Side-chain replacements in a nanobody against an insect protein

The target is coiled-coil-helix-coiled-coil-helix domain-containing protein 7 from Neoptera.

Target sequence: MAKLSNPNAARLNPCLKEQEQSYECLNKNGFDHEKCEKYFDNYNTCKKFWGQVSRNRRSKGIQPYLPDVEEREKIKAEYFKNVMDN

Starting nanobody, numbered sequentially along the chain: DVQLVESGGGLVQAGGSLRLSCAASGFTSDNLFMYWGRQAPGKGREWVSGILRDSSVTAYASSVKGRFTISRDNAKNTLYLQMNNLKPEDTALYYCVKALPFPGPRKILSDKYAYWGQGTQVTVSS

Predicted starting complex, target first:
């Protein structure tokens, strides 16, 4: 099972930047996991958020279940605004 | 390393205005939100305002909505807070805050999950 080389990695992984930030932290800090805990938490929460978005869209029959790249920034912004306003 | 340097605080009478600035360095340009937070004497930290990287979304705590305006200049890596119609209850140490986008409200207010600057003092006299 070879790792897929996919030029559309951001399209398939809505948390690609968060994942890369975690790797960057580990590389810069000699793989000191405690220094990078905030990045791991950010990445894991990102995955949880998009999973919830996809499940909700699936339950409503809205395709694509994972929103297109162009739509994601708006969905993230609405989430963060609601969290801060509430 | 992330560095956040706030400026523009001072003493002002109620009804007055101040403009705070935050110079940011040592991070990539792909942060989604920057925030202003504050801490009044004897109280916990509270968030004040946040802004999306492209300024298309802003958010404000209910206590400052309509009086404060957040903005940013990404070319200069600078965050601003225009504060109008200031009230004694706005007296606080104001912080520029960078937080990773997903941790949620409790974690945004924590040093463990967010970067807070040294703060700039705003004192509003009646």
């Amino acid at each position: 099972m070879a790792k897929l080389s996919n030029p559309n990695a951001a399209r398939l992984n809505p948390c690609l930047k968060e994942q890369e930030q975690s790797y960057e932290c580990l590389n810069k800090n000699g793989f000191d996991h405690e220094k990078c805990e905030k990045y791991f938490d950010n990445y894991n929460t990102c995955k949880k958020f998009w999973g919830q978005v996809s499940r909700n869209r699936r339950s409503k029959g809205i395709q694509p279940y994972l929103p297109d790249v162009e739509e994601r920034e708006k969905i993230k912004a609405e989430y963060f605004k609601n969290v801060m306003d509430n | 390393d992330v560095q956040l340097v706030e400026s523009g605080g001072g003493l002002v009478q109620a009804g007055g205005s101040l403009r705070l600035s935050c110079a940011a360095s040592g991070f990539t340009s792909d942060n989604l939100f920057m925030y202003w937070g504050r801490q009044a004497p004897g109280k916990g930290r509270e968030w004040v305002s946040g802004i999306l990287r492209d300024s298309s979304v802003t958010a404000y705590a209910s206590s400052v909505k309509g009086r404060f305006t957040i903005s940013r200049d990404n070319a200069k890596n600078t965050l601003y807070l225009q504060m109008n119609n200031l009230k004694p209850e706005d007296t606080a140490l104001y912080y520029c805050v960078k937080a990773l986008p997903f941790p949620g409200p409790r974690k945004i207010l924590s040093d463990k999950y967010a970067y807070w600057g040294q703060g700039t003092q705003v004192t509003v006299s009646s």

All structures here are computed, so every effect on binding is a prediction rather than a measurement.

We begin in the binder's CDR3 with p.Pro105Met, p.Lys112Trp and p.Tyr113Lys. Pro105 rests on the target's Val83, Lys112 forms a salt bridge with its Glu37, and Tyr113 lies against its Lys38. The predicted verdict is that this variant destabilizes binding. No reliable pose emerges. Giving up a charge pair while putting a lysine near the target's Lys38 could be costly.

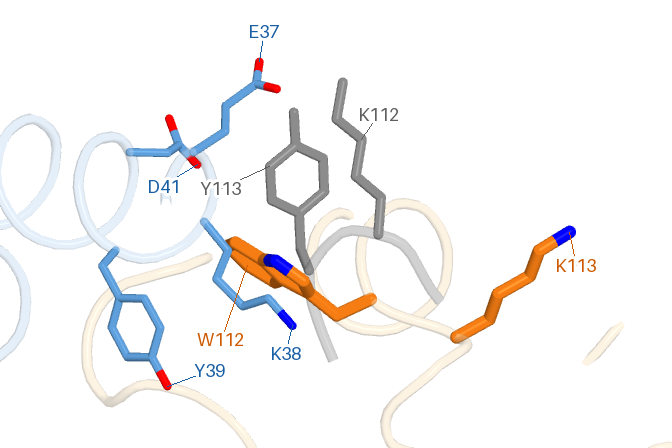
Binder p.Tyr113Lys and p.Lys112Trp near target Glu37, Lys38 and Asp41, with old side chains gray, new ones orange and target residues blue. These views use one predicted model apiece and draw its polar contacts as dashes; the text follows the consensus of the predictions, so the two can differ.

Still working from the starting design, take p.Leu100Tyr, p.Lys112Pro and p.Tyr115Gln. Leu100 nestles against target Lys38, Tyr39 and Asn42, Lys112 pairs with Glu37, and Tyr115 hydrogen-bonds to Lys38 and Tyr39. Applied to the best design so far, these replacements disfavor binding in the model. The complex is uncertain, perhaps because neighboring CDR3 contacts are disturbed together.

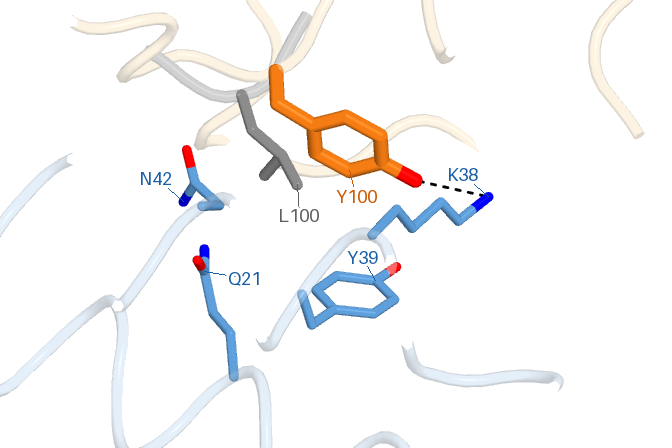
Binder p.Leu100Tyr beside target Lys38, Tyr39 and Asn42.

Next come p.Asp30Tyr in CDR1, p.Leu52Gln in CDR2 and p.Leu100Arg. Asp30 grazes target Lys17 and Gln21, Leu52 grazes Ala77, and Leu100 sits against Lys38, Tyr39 and Asn42. If these replacements are made, binding is expected to be poorer. The binder cannot be placed with confidence. Position 100 has now gone from leucine to something larger and more polar twice, though never alone.

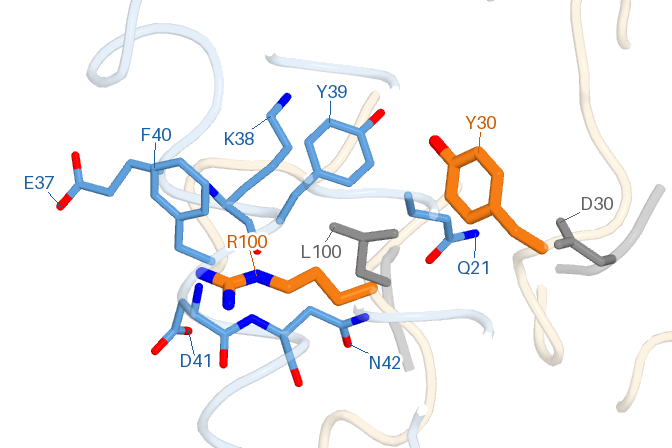
Binder p.Leu100Arg and p.Asp30Tyr near target Gln21, Lys38, Tyr39 and Asn42.

Consider p.Pro103Ala, p.Gly104Ile and p.Asp111Glu, all in CDR3. Pro103 brushes target Asp41 and Asn42, while the other two make no lasting contact. Applied to this binder, the set is predicted to be beneficial, and it is carried forward. Ile104 now packs against target Thr45, Ala103 only brushes Asn42, and Glu111 stays free; binder Leu32 leaves target Phe80. Added nonpolar contact may help, as may a change in loop flexibility.

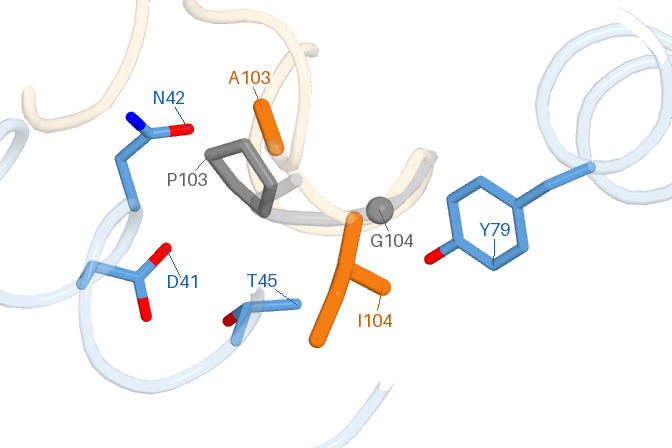
Binder p.Pro103Ala and p.Gly104Ile near target Asp41, Asn42 and Thr45.

On this new background we try p.Phe33Tyr, p.Ala59Arg and p.Tyr115Ile. Phe33 touches target Phe80, Ala59 touches Met84, and Tyr115 leans on Lys38 while hydrogen-bonding to Tyr39. The computed verdict on the variant is destabilizing. Arg59 keeps Met84 and gains a salt bridge to target Asp85, but Tyr33 moves to Met84, Ile115 hardly reaches its partners, and binder Lys107 stops packing against Asp41. A new charge pair apparently cannot repay those losses.

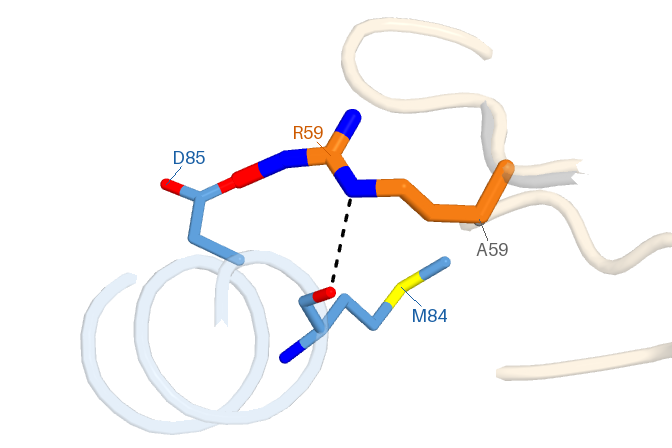
Binder p.Ala59Arg beside target Met84 and Asp85.

Another design combines p.Phe33Ala, p.Pro105Asn and p.Tyr113Asn. The old side chains meet the target at Phe80, at Val83, and at Glu37 and Asp41, respectively. Applied to the best design so far, the combination is modeled to disfavor binding. No dependable pose is found. Each replacement removes a ring, so lost packing is plausible, but we cannot say which loss matters.

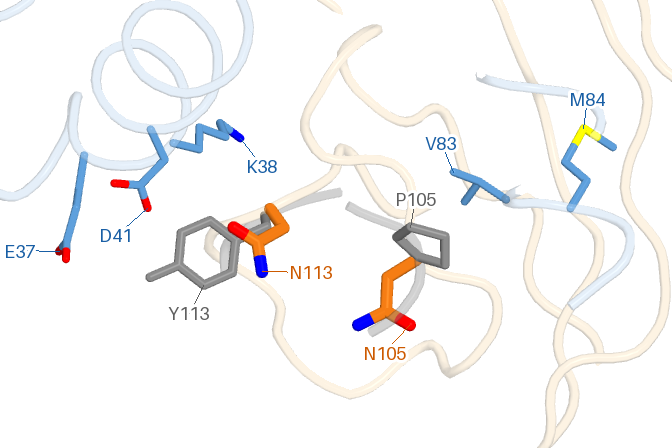
Binder p.Tyr113Asn and p.Pro105Asn near target Glu37, Asp41 and Val83.

Now take p.Leu100Arg, p.Phe102Arg and p.Tyr115Pro. Leu100 and Tyr115 both contact target Lys38 and Tyr39. Phe102 sits among target Glu18, Asn42, Thr45, Cys46, Phe49 and Lys76, with a backbone hydrogen bond to Asn42. If these replacements are made, binding is expected to be far poorer. The model settles on no clear complex. Burying a charge is expensive, so arginine probably suits the phenylalanine's pocket badly.

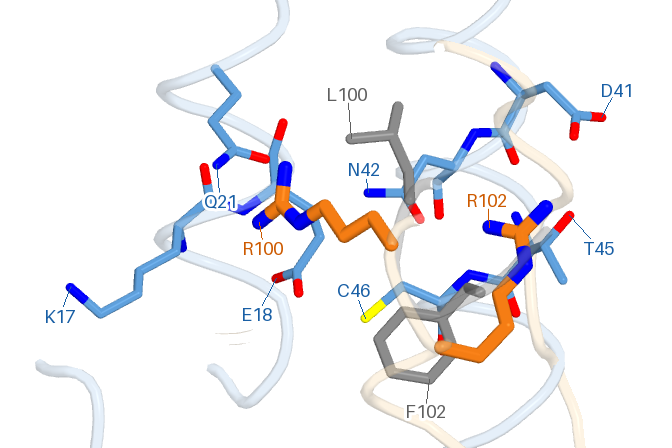
Binder p.Phe102Arg and p.Leu100Arg near target Glu18, Asn42, Thr45 and Cys46.

The replacements p.Asp30Lys, p.Ala59Asp and p.Lys107Pro all alter charge. Asp30 hydrogen-bonds to target Gln21, Ala59 rests on Met84, and Lys107 forms a salt bridge with Asp41. Applied to this binder, they are predicted to be strongly detrimental. The pose is unresolved. Proline cannot keep the salt bridge, and the new charges could be repelled by target Lys17 and Asp85.

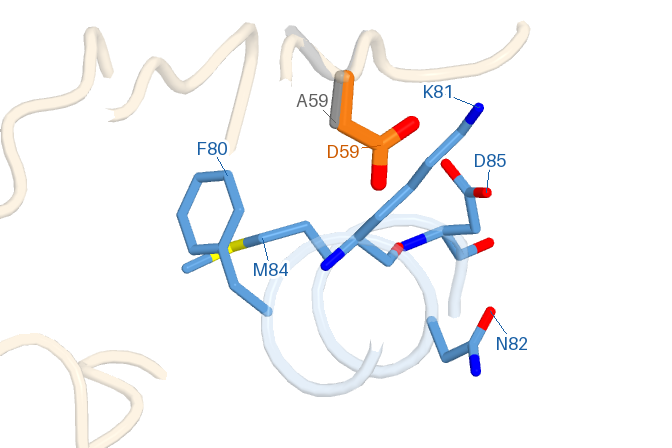
Binder p.Ala59Asp near target Lys81, Met84 and Asp85.

We turn to p.Ala59Asn, p.Pro101Asn and p.Ala114Glu. Ala59 lies against target Met84, while Pro101 and Ala114 just reach Asn42 and Lys38, respectively. The predicted verdict is that binding is destabilized. There is no trustworthy structure to inspect, but polar groups may be shedding water here without finding partners.

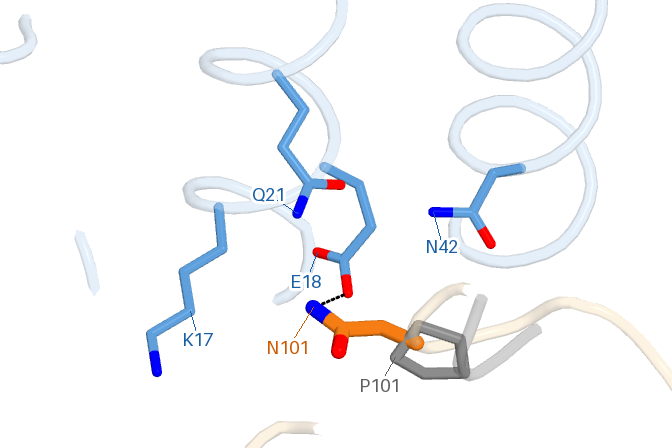
Binder p.Pro101Asn near target Glu18, Gln21 and Asn42.

With p.Leu32Ile, p.Phe33Met and p.Phe102Val, every position stays hydrophobic. Leu32 has no steady partner, Phe33 touches target Phe80, and Phe102 fills the pocket by Thr45, Cys46 and Phe49. Applied to the best design so far, these replacements strongly disfavor binding in the model. No convincing pose results. Valine is probably too short for the pocket, suggesting that shape matters as well as hydrophobicity.

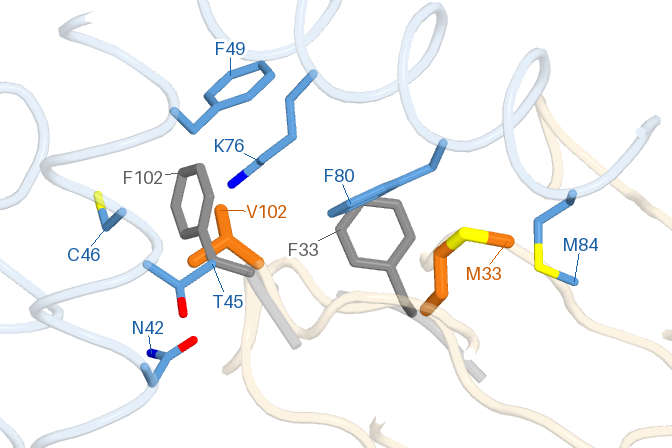
Binder p.Phe102Val and p.Phe33Met near target Cys46, Phe49 and Phe80.

Next are p.Pro101Phe, p.Ile104Gly and p.Pro105Arg. Pro101 skims target Asn42, Ile104 packs against Thr45, and Pro105 against Val83. If these replacements are made, binding is expected to be far better, and all three are carried forward. Phe101 lies against target Lys76, Tyr79 and Phe80, a natural setting for an aromatic ring. Arg105 packs against Met84 and Asn86 and hydrogen-bonds to their backbone, while Gly104 only grazes Val83. In CDR2, binder Val57 gains contact with target Phe80, and binder Thr58 a backbone hydrogen bond to Lys81. Broader coverage of this target helix likely explains the gain, and isoleucine at 104 proves dispensable.

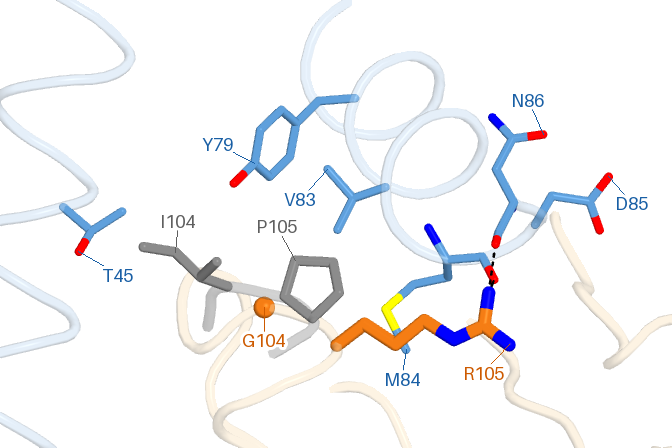
Binder p.Pro105Arg and p.Ile104Gly near target Thr45, Val83, Met84 and Asn86.

From here we try p.Ser29Phe, p.Asp54Glu and p.Lys107Arg. Ser29 hydrogen-bonds to target Gln21, Asp54 has no regular partner, and Lys107 both packs and pairs with Asp41. Applied to this binder, the set is predicted to be detrimental. Phe29 trades the hydrogen bond for packing on Gln21 and Glu24, and Glu54 remains free. Arg107 keeps the salt bridge, but neither it nor binder Tyr113 packs against Asp41. Conserving charge may not conserve fit.

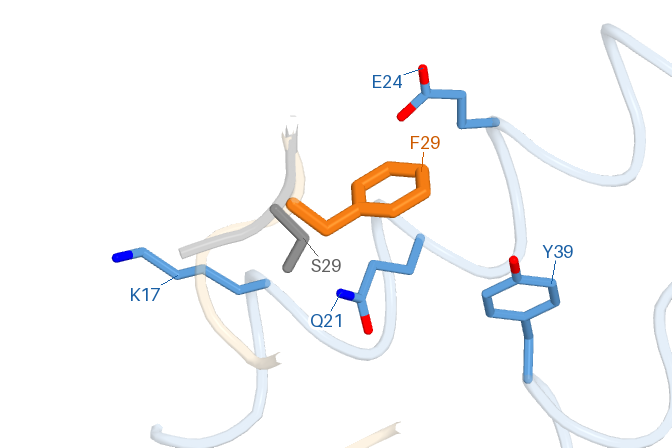
Binder p.Ser29Phe near target Gln21 and Glu24.

Consider p.Asn31Phe, p.Arg105Pro and p.Tyr113Asn. Asn31 touches target Lys17 and hydrogen-bonds to Glu18, Arg105 holds the backbone of Met84 and Asn86, and Tyr113 covers Lys38 and Asp41. The computed verdict is that binding is greatly destabilized. The binder's position is uncertain. Lost hydrogen bonds or the missing tyrosine ring could be responsible, and this design cannot separate them.

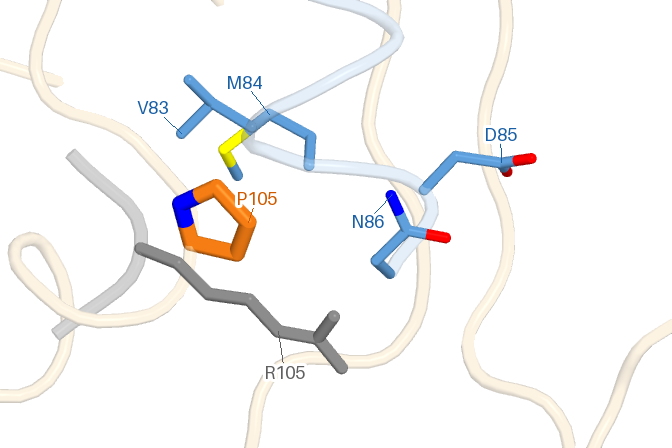
Binder p.Arg105Pro near target Val83, Met84 and Asn86.

Another design carries p.Phe27Met, p.Ala59Asp and p.Tyr113Val. Phe27 makes no persistent contact, Ala59 meets target Met84 and Asp85, and Tyr113 meets Lys38 and Asp41. Applied to the best design so far, the trio is modeled to disfavor binding strongly. No firm pose appears. Aspartate would face a like charge at Asp85, and valine lacks tyrosine's reach.

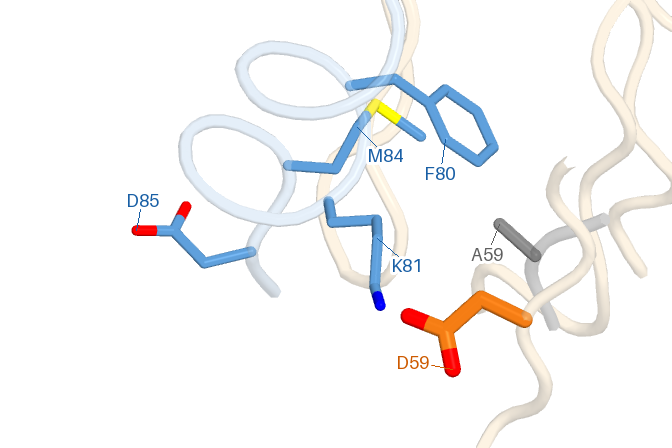
Binder p.Ala59Asp beside target Met84 and Asp85.

Now take p.Asp30Gln, p.Val57Met and p.Glu111Pro. Asp30 here forms a salt bridge with target Lys17, Val57 sits against Phe80 and Lys81, and Glu111 brushes Lys38. If these replacements are made, binding is expected to be much poorer. The binder shifts: Gln30 and Pro111 have no steady partners, Met57 scarcely reaches Phe80, and binder Lys107 loses its packing on Asp41. The lost charge pair and looser CDR2 fit may both contribute.

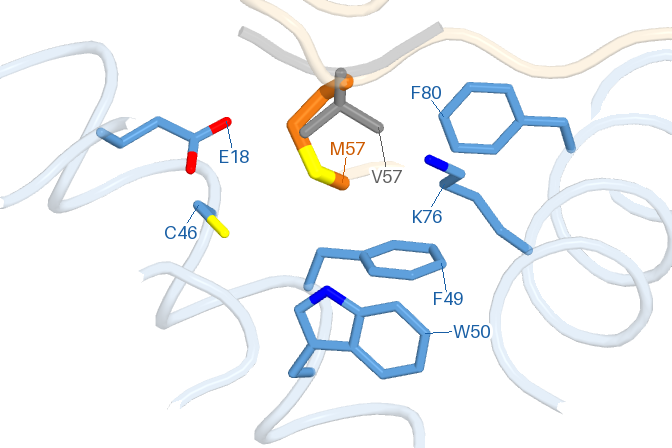
Binder p.Val57Met with target Phe49, Trp50, Lys76 and Phe80.

We come to p.Ser29Asn, p.Phe101Trp and p.Phe102Gly. Ser29 hydrogen-bonds to target Gln21, Phe101 covers Lys76, Tyr79 and Phe80, and Phe102 occupies its pocket. Applied to this binder, the replacements are predicted to be highly detrimental. The pose moves, and Trp101 takes over the pocket, hydrogen-bonding to target Glu18 and Asn42. Asn29 loses contact and Gly102 makes little. Binder Trp47 leaves target Met84, Val57 slides from Phe80 to Met84, and Thr58 loses its bond to Lys81. One large ring seems a poor substitute for two well-placed ones.

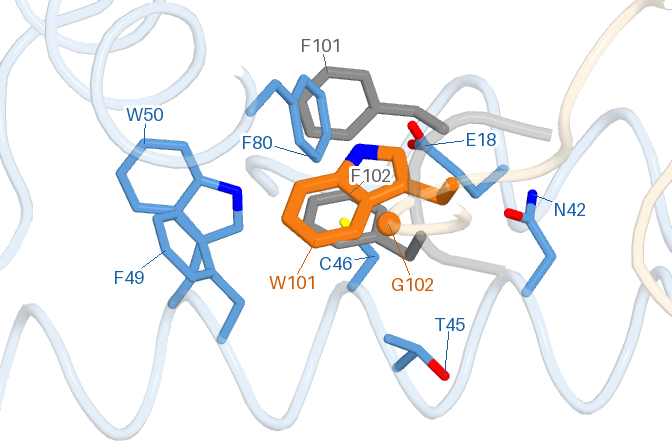
Binder p.Phe101Trp and p.Phe102Gly near target Glu18, Asn42, Phe49 and Phe80.

Next come p.Asn31Tyr, p.Phe33Ala and p.Arg105Pro. Asn31 contacts target Lys17 and Glu18, Phe33 by now has no stable contact, and Arg105 grips Met84 and Asn86. The predicted verdict is stabilizing, and this becomes the best design so far. Tyr31 has no steady partner, Ala33 reaches target Phe80, and Pro105 rests on Val83 and Met84. With Phe101 present, a small residue at 33 may allow a closer approach, although the contacts do not fully explain the gain. Both p.Phe33Ala and p.Arg105Pro appeared in rejected designs, each alongside p.Tyr113Asn, which casts suspicion on that replacement.

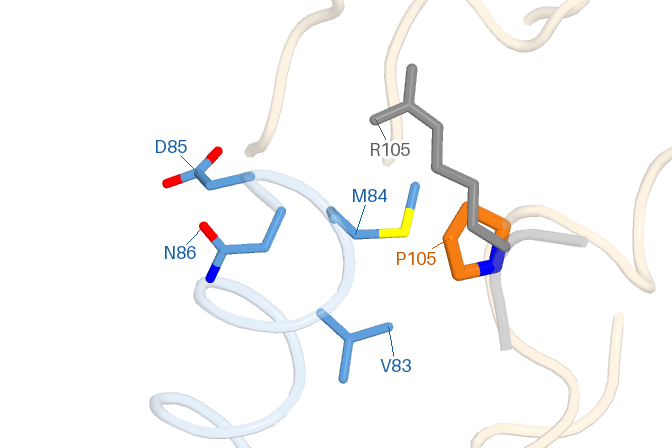
Binder p.Arg105Pro beside target Val83, Met84 and Asn86.

On that design we try p.Gly50Thr, p.Ile51Pro and p.Leu100Pro. Gly50 and Ile51 lightly touch target Phe80, and Leu100 contacts Lys38, Tyr39 and Asn42. Applied to the best design so far, they strongly disfavor binding in the model. Thr50 and Pro51 now press on Phe80, Thr50 also on Ala77, and binder Tyr31 and Tyr113 gain contacts with Gln21 and Asp41, respectively. However, Pro100 loses Tyr39, binder Val57 and Thr58 release Lys81, Ala59 releases Met84, and Arg53 approaches the like charge of target Lys17. The new packing appears to displace a better CDR2 arrangement.

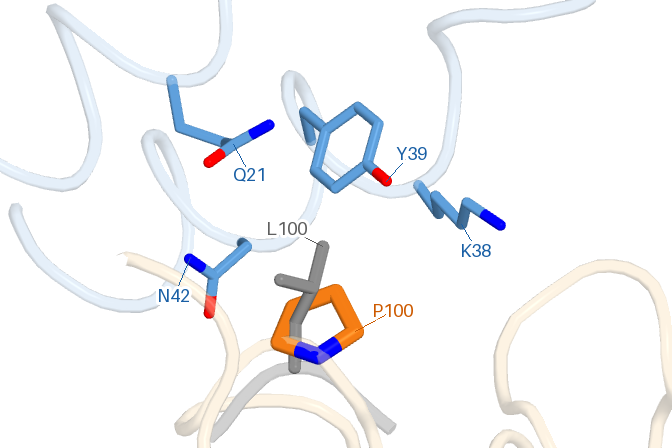
Binder p.Leu100Pro beside target Lys38, Tyr39 and Asn42.

Consider p.Gly50Pro, p.Phe101Trp and p.Tyr113Leu. Gly50 skims target Phe80, Phe101 lies against Lys76, Tyr79 and Phe80, and Tyr113 against Lys38 and Asp41. If these replacements are made, binding is expected to be far poorer. The model offers no secure pose. Proline may distort the strand at 50, tryptophan may be too bulky, and leucine lacks the tyrosine's flat ring.

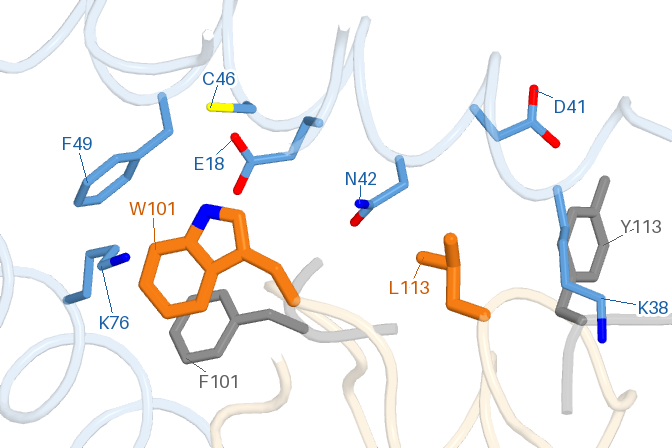
Binder p.Phe101Trp and p.Tyr113Leu near target Lys38, Asp41, Phe49 and Lys76.

The best design overall differs from the start by p.Asn31Tyr, p.Phe33Ala, p.Pro101Phe, p.Pro103Ala and p.Asp111Glu, with positions 104 and 105 back at their original residues. Its interface is confidently modeled, and its predicted binding is far better than the starting design's.

Final sequence: DVQLVESGGGLVQAGGSLRLSCAASGFTSDYLAMYWGRQAPGKGREWVSGILRDSSVTAYASSVKGRFTISRDNAKNTLYLQMNNLKPEDTALYYCVKALFFAGPRKILSEKYAYWGQGTQVTVSS

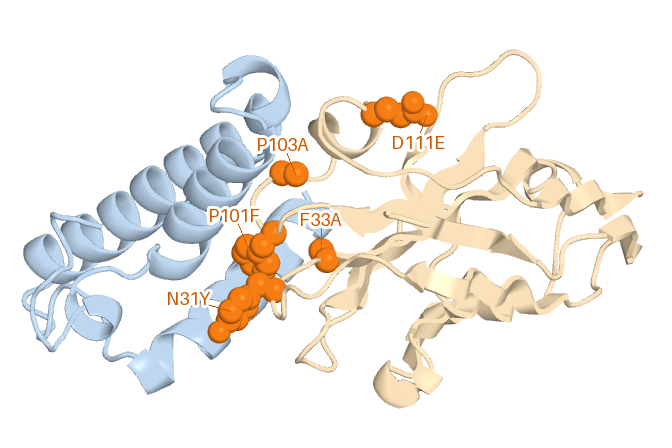
The whole final complex, with the target pale blue, the binder pale orange and side chains that differ from the start shown as orange spheres.

What, then, does this target want? Replacements always came in groups, so each preference is an inference. The predictions favor neighboring phenylalanines in the binder's CDR3: Phe102 in the pocket by target Asn42, Thr45, Cys46 and Phe49, and Phe101 against Lys76, Tyr79 and Phe80. Around target Phe80, Lys81 and Met84, they favor compact side chains at binder 33, 57 and 59, supported by Tyr35, Trp47, Leu52 and the backbone hydrogen bond from Thr58. Binder position 105 accommodates proline or arginine. Along the target stretch from Glu37 to Asn42, they favor keeping binder Leu100, the ring of Tyr113, Tyr115, and the lysines at 107 and 112 facing the acidic residues.

The predictions argue against a small or charged residue at binder 102, tryptophan at 101, polar or charged groups at 59, and replacing Gly50 or Asp30. They also counsel against accepting a new contact when it costs the established ones around it.